# Shaping a nanobody against YncA

The nanobody covers a mixed surface on the Thalassobacter N-acyltransferase YncA: uncharged strand residues, bordered by charged side chains from a helix and nearby loops. Nothing here comes from an assay; a model predicts every structure and every change in binding.

Target sequence: MTLINDVIAQPHITFRAAPKTDAEIEALIAGPAWVAERDGHVVGYAAYGPFRGSDGYRHTAEHSIAITDAAHGTGLGRALMSTLEEAAQRDNIRTLVAGISGSNPAGIAFHTAVGFVPAGTLPNVGYKAGAWHDLIFMTKALAPAQGA

Starting nanobody: QVQLQESGGGLVQAGGSLRLSCAASGRTDDIYVMGWFRKAPGKEREFVAAIKLGGGTTYYADSVKGRFAFSRDNAKNTVYLQMNSLKPEDTAVYYCVARDFGYYALTKPEYYDYWGQGTQVTVSS

Numbering runs sequentially along each chain, without an antibody scheme. All replacements are in the nanobody, and each mutant is compared with the parent sequence, the best design so far.

## Y32→H and T107→V

Problem: What follows from histidine in CDR1 and valine in CDR3?

Solution: The pair is predicted to diminish binding. Binder Y32 lies against target R90, D91, N92 and A148 and hydrogen-bonds to N92, while binder T107 only grazes target E26. Histidine may lack the reach, but the mutant cannot be placed reliably.

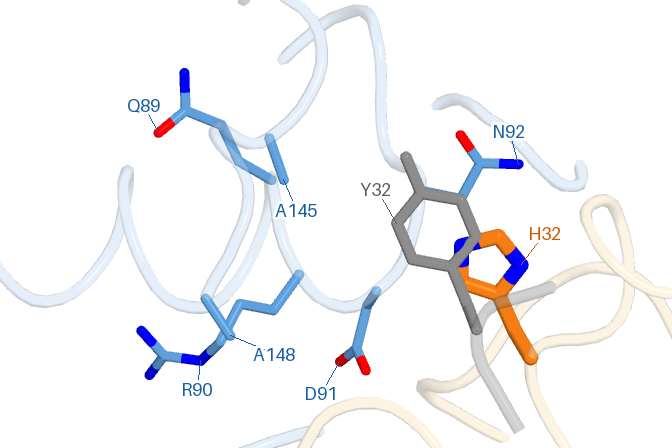
Y32→H near target R90, D91 and N92, with the old side chain gray, the new orange and target residues blue. Only one of the repeated predictions is pictured each time, with dashes for its possible hydrogen bonds; the description keeps to bonds found in a majority of the models.

## Y32→L and K52→F

Problem: How do hydrophobic replacements in CDR1 and CDR2 fare?

Solution: Predicted binding diminishes, with no dependable pose. Leucine cannot supply tyrosine's hydrogen bond to target N92, nor phenylalanine lysine's salt bridge to target D91. Either loss could matter.

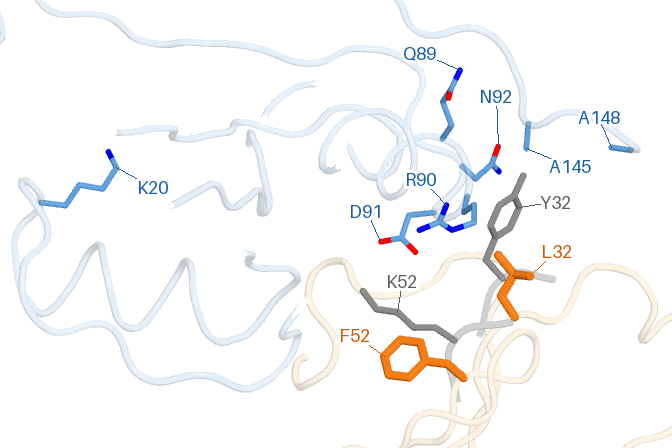
Y32→L and K52→F beside target D91 and N92.

## Y32→F and Y103→D

Problem: What if a CDR1 tyrosine loses its hydroxyl and a CDR3 tyrosine becomes aspartate?

Solution: Binding is expected to diminish. Binder Y103 covers target Y48, G49, D91 and I93, a largely uncharged patch that probably suits a carboxylate poorly. The pose is uncertain, and the missing hydroxyl at 32 may contribute.

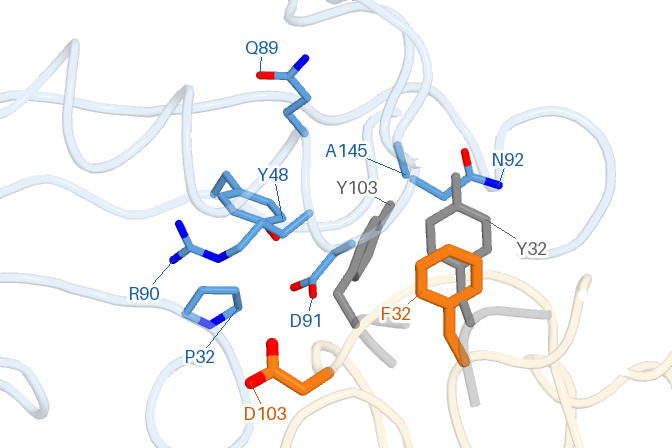
Y32→F and Y103→D with target Y48, D91 and N92.

## G55→W and F101→D

Problem: What comes of tryptophan in CDR2 with aspartate in CDR3?

Solution: Together they diminish modelled binding. In the parent sequence, G55 brushes target R90 and F101 rests on target R58. Tryptophan might crowd its loop, but without a trustworthy pose the cause stays open.

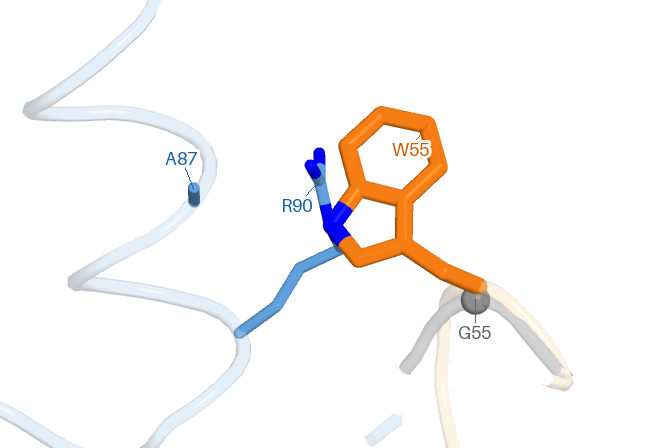
G55→W near target A87 and R90, laid onto the parent's pose.

## G55→N and Y103→N

Problem: How does asparagine serve in both CDR2 and CDR3?

Solution: This mutant is predicted to diminish binding, and its placement is unclear. A short amide probably covers target Y48 and I93 less well than tyrosine, while losing binder G55 may restrict the backbone.

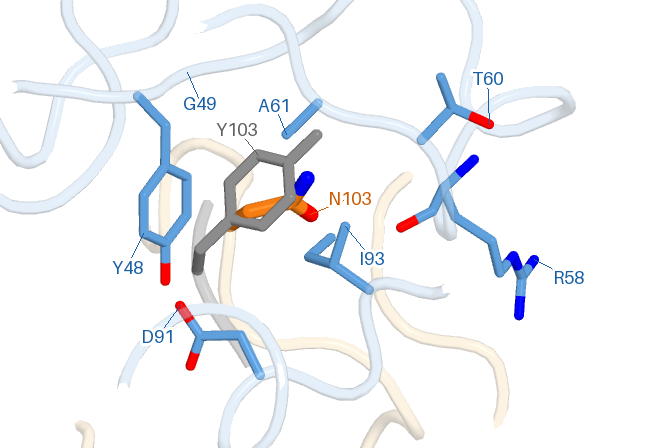
Y103→N among target Y48, G49 and I93.

## D100→Q and A105→Y

Problem: What happens when CDR3 loses a charge and gains a ring?

Solution: Computed binding diminishes, and no clear pose emerges. Glutamine cannot keep the salt bridge from binder D100 to target R58. Tyrosine may also be too bulky where alanine just reaches target L28.

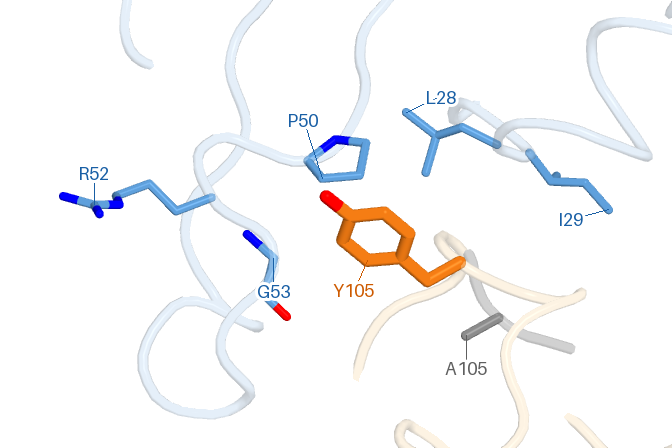
A105→Y near target L28, I29 and P50.

## G102→M and Y104→L

Problem: What do two aliphatic replacements do in CDR3?

Solution: They are predicted to diminish binding. Binder G102 shares a backbone hydrogen bond with target D91, and binder Y104 touches target L28 and P50. Either fit may be disturbed, though the mutant's geometry is unresolved.

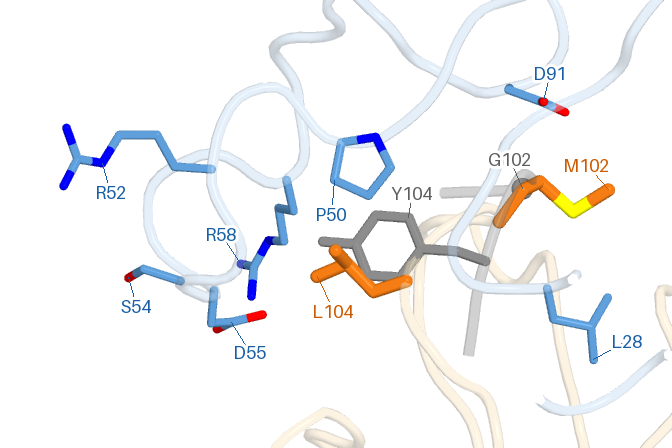
G102→M and Y104→L with target L28, P50 and D91.

## G54→Y

Problem: What if this CDR2 glycine becomes tyrosine?

Solution: The replacement is predicted to boost binding. A backbone hydrogen bond to target R90 gives way to ring packing against R90 and A145, and binder Y111 meets target D55. The added surface plausibly outweighs the lost bond. This mutant becomes the parent sequence.

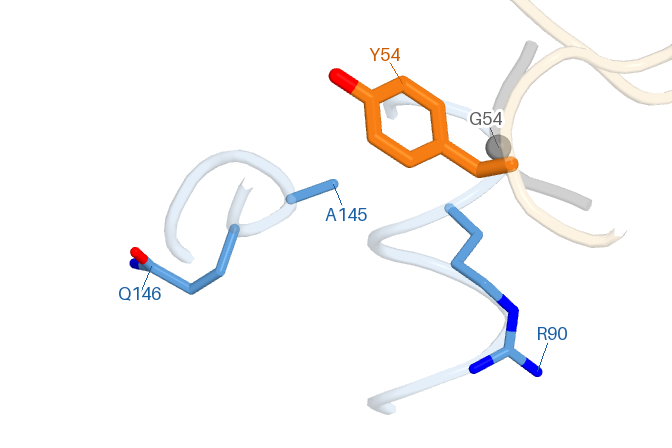
G54→Y beside target R90, A145 and Q146.

## Y104→R and A105→P

Problem: How do neighbouring arginine and proline affect CDR3?

Solution: Predicted binding is essentially unchanged. Arginine exchanges tyrosine's packing on target P50 and R58 for hydrogen bonds to the backbone of target R52 and G53. Proline meets target E26 and L28, while binder Y111 leaves target D55. Gains and losses seem to cancel, and neither replacement is kept.

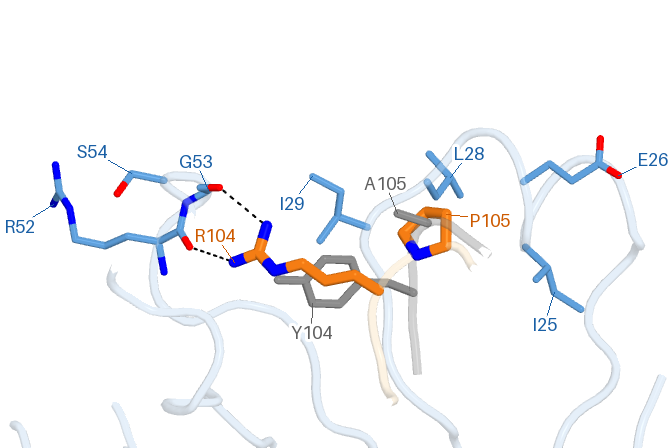
Y104→R and A105→P with target E26, L28, R52 and G53.

## Y103→M and Y104→R

Problem: What if adjacent CDR3 tyrosines become methionine and arginine?

Solution: The model predicts a boost in binding. Methionine retains target Y48, G49, P50 and I93 and trades D91 for A61, suggesting that a flexible nonpolar chain suits this patch. Arginine hydrogen-bonds to the backbone of target R52, G53 and S54, while binder Y32 and N74 gain bonds to the backbone of the target's tail. Both replacements carry forward, with neither tested alone.

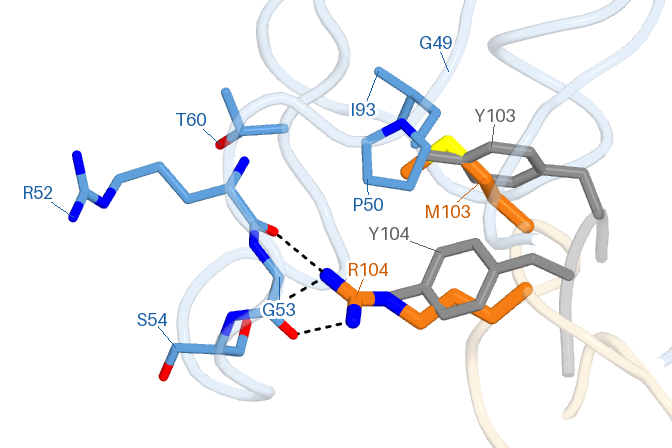
Y103→M and Y104→R near target P50, R52, G53 and I93.

## F101→D and T107→I

Problem: What results from aspartate and isoleucine in CDR3?

Solution: Together they boost predicted binding. Aspartate, like phenylalanine, lies against target R58, but brings a complementary charge. Binder R104 gains a salt bridge to target D55, giving up its bonds to target R52 and G53. Isoleucine loses threonine's contact with target E26 and finds no lasting partner. Both are kept. The earlier loss with F101→D may reflect G55→W or the different parent sequence.

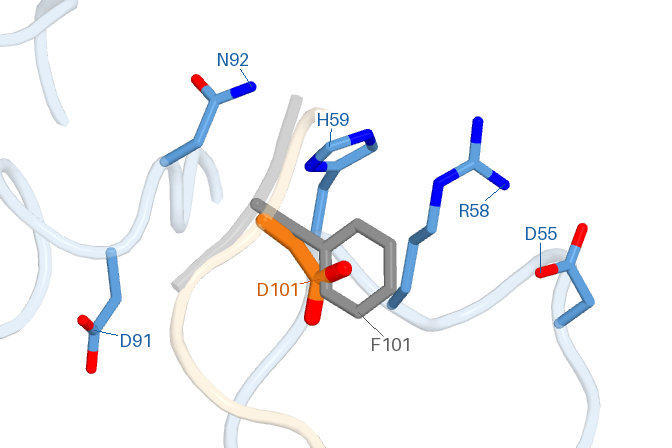
F101→D beside target D55 and R58.

## D100→S and D101→L

Problem: What if both of these CDR3 aspartates become neutral?

Solution: Binding is predicted to diminish sharply, leaving no credible pose. Binder D100's salt bridge and the neighbouring negative charge both go, probably leaving target R58 poorly compensated.

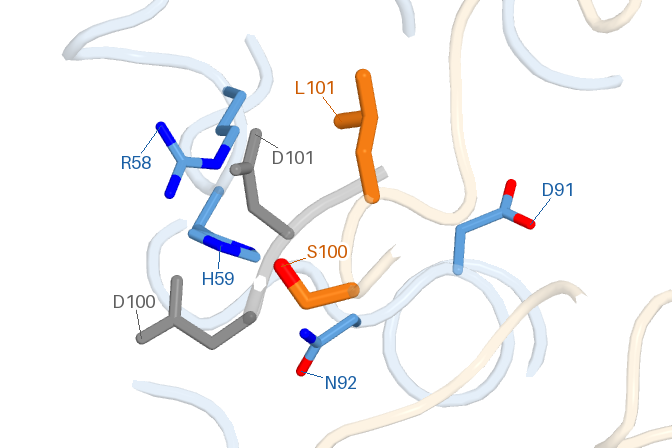
D100→S and D101→L near target R58 and N92.

## D101→Y

Problem: How does tyrosine alone compare with this CDR3 aspartate?

Solution: It greatly diminishes modelled binding. The ring still touches target R58, but binder M103 loses that contact, and binder R104 abandons its salt bridge with target D55 for backbone hydrogen bonds. Aspartate appears to help organize its neighbours.

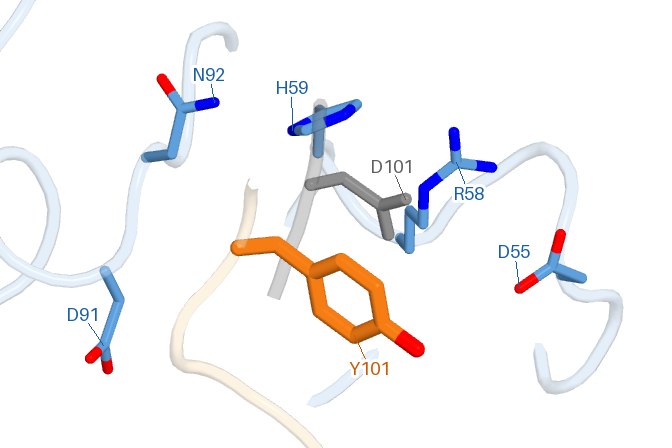
D101→Y with target D55 and R58.

## G102→N

Problem: What does an amide side chain do at this CDR3 glycine?

Solution: Predicted binding diminishes steeply, and the pose becomes unreliable. Glycine's backbone bonds directly to that of target D91, an approach that may leave no room for a side chain.

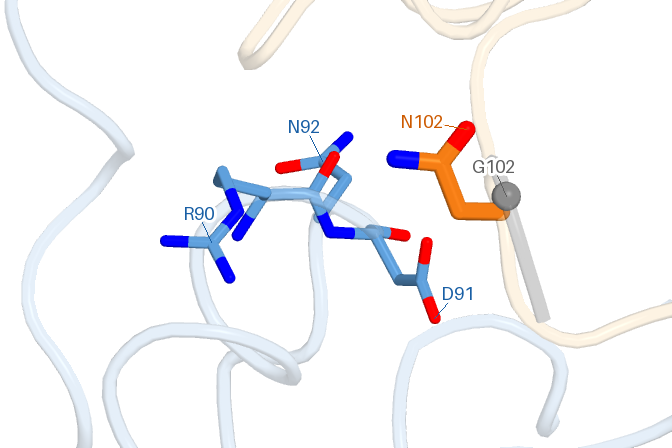
G102→N near target R90, D91 and N92, laid onto the parent's pose.

## D101→A and G102→F

Problem: How do alanine and phenylalanine fare in this stretch of CDR3?

Solution: They are expected to diminish binding severely. The charge beside target R58 disappears, and a ring replaces the glycine next to target D91. Both could hurt, but no convincing pose shows how.

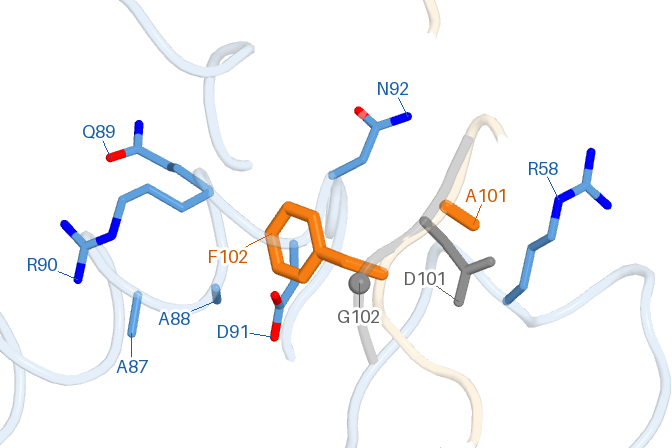
D101→A and G102→F near target R58 and D91, laid onto the parent's pose.

## Y54→F and M103→Y

Problem: What if CDR2 loses a hydroxyl while CDR3 regains a tyrosine?

Solution: Computed binding diminishes greatly. Binder F54 keeps the same partners, while Y103 regains target D91 but loses target R58 and A61. That hints at a poorer fit at 103, although the hydroxyl's role is not separately tested.

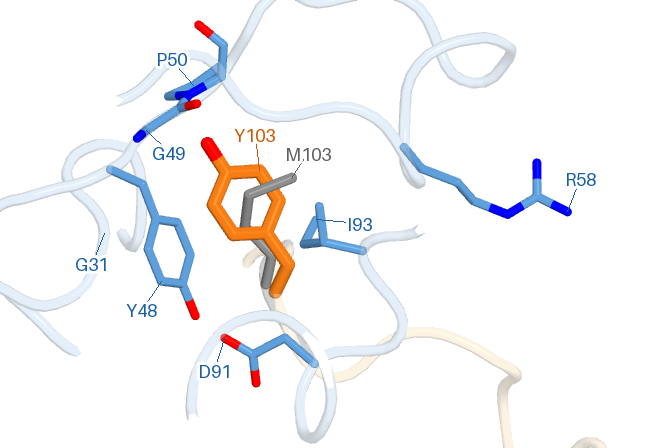
M103→Y among target Y48, R58, D91 and I93, with the parent laid onto the mutant's pose.

## D101→R

Problem: What follows from reversing this CDR3 charge?

Solution: The reversal is predicted to diminish binding. Arginine brings a like charge close to target R58, and binder M103 and R104 stop packing there. Its new salt bridge to target D55 may explain why it costs less than tyrosine. The parent sequence stands.

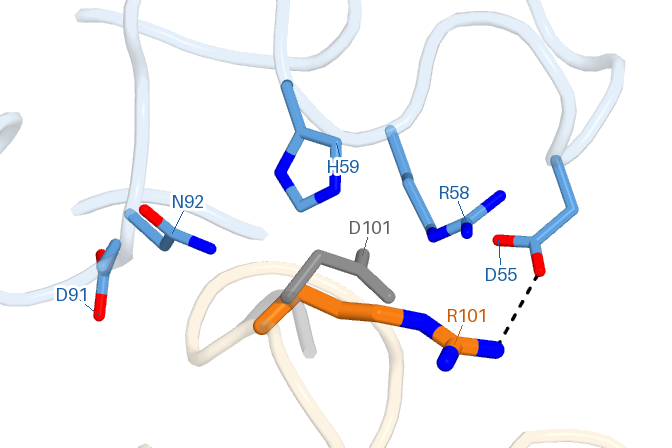
D101→R beside target D55 and R58.

## The resulting nanobody

The best design carries G54→Y, F101→D, Y103→M, Y104→R and T107→I. Together they are predicted to boost binding greatly over the start, with moderate confidence in the modelled interface.

Final sequence: QVQLQESGGGLVQAGGSLRLSCAASGRTDDIYVMGWFRKAPGKEREFVAAIKLYGGTTYYADSVKGRFAFSRDNAKNTVYLQMNSLKPEDTAVYYCVARDDGMRALIKPEYYDYWGQGTQVTVSS

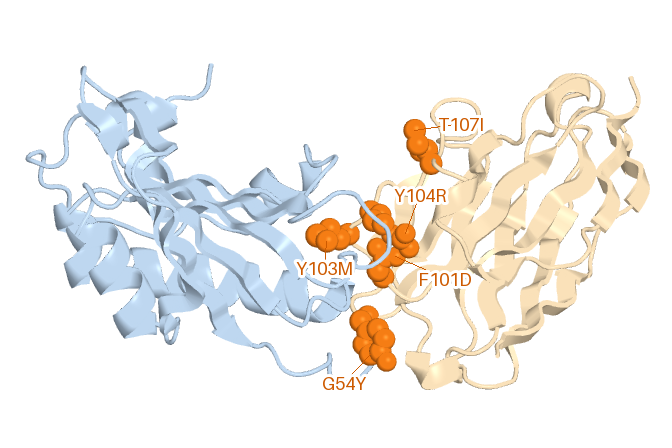
The whole complex, with the target pale blue, the nanobody pale orange and side chains that differ from the start as orange spheres.

## What YncA wants from a binder

The predictions favor a CDR3 with acidic residues at 100 and 101 beside target R58, and glycine at 102 against the backbone of target D91. They favor flexible, nonpolar M103 over target Y48, G49, P50, A61 and I93, paired with R104 reaching target D55.

Outside CDR3, the favored design has tyrosine at 54 against target R90 and the C-terminal tail. It retains Y32 for a hydrogen bond to target N92 and K52 for a salt bridge to target D91, though both are only altered in double mutants.

The clearest things to avoid are a side chain at binder position 102 and tyrosine or arginine at 101. Paired replacements also argue against neutralizing binder D100 or putting a short polar residue at 103.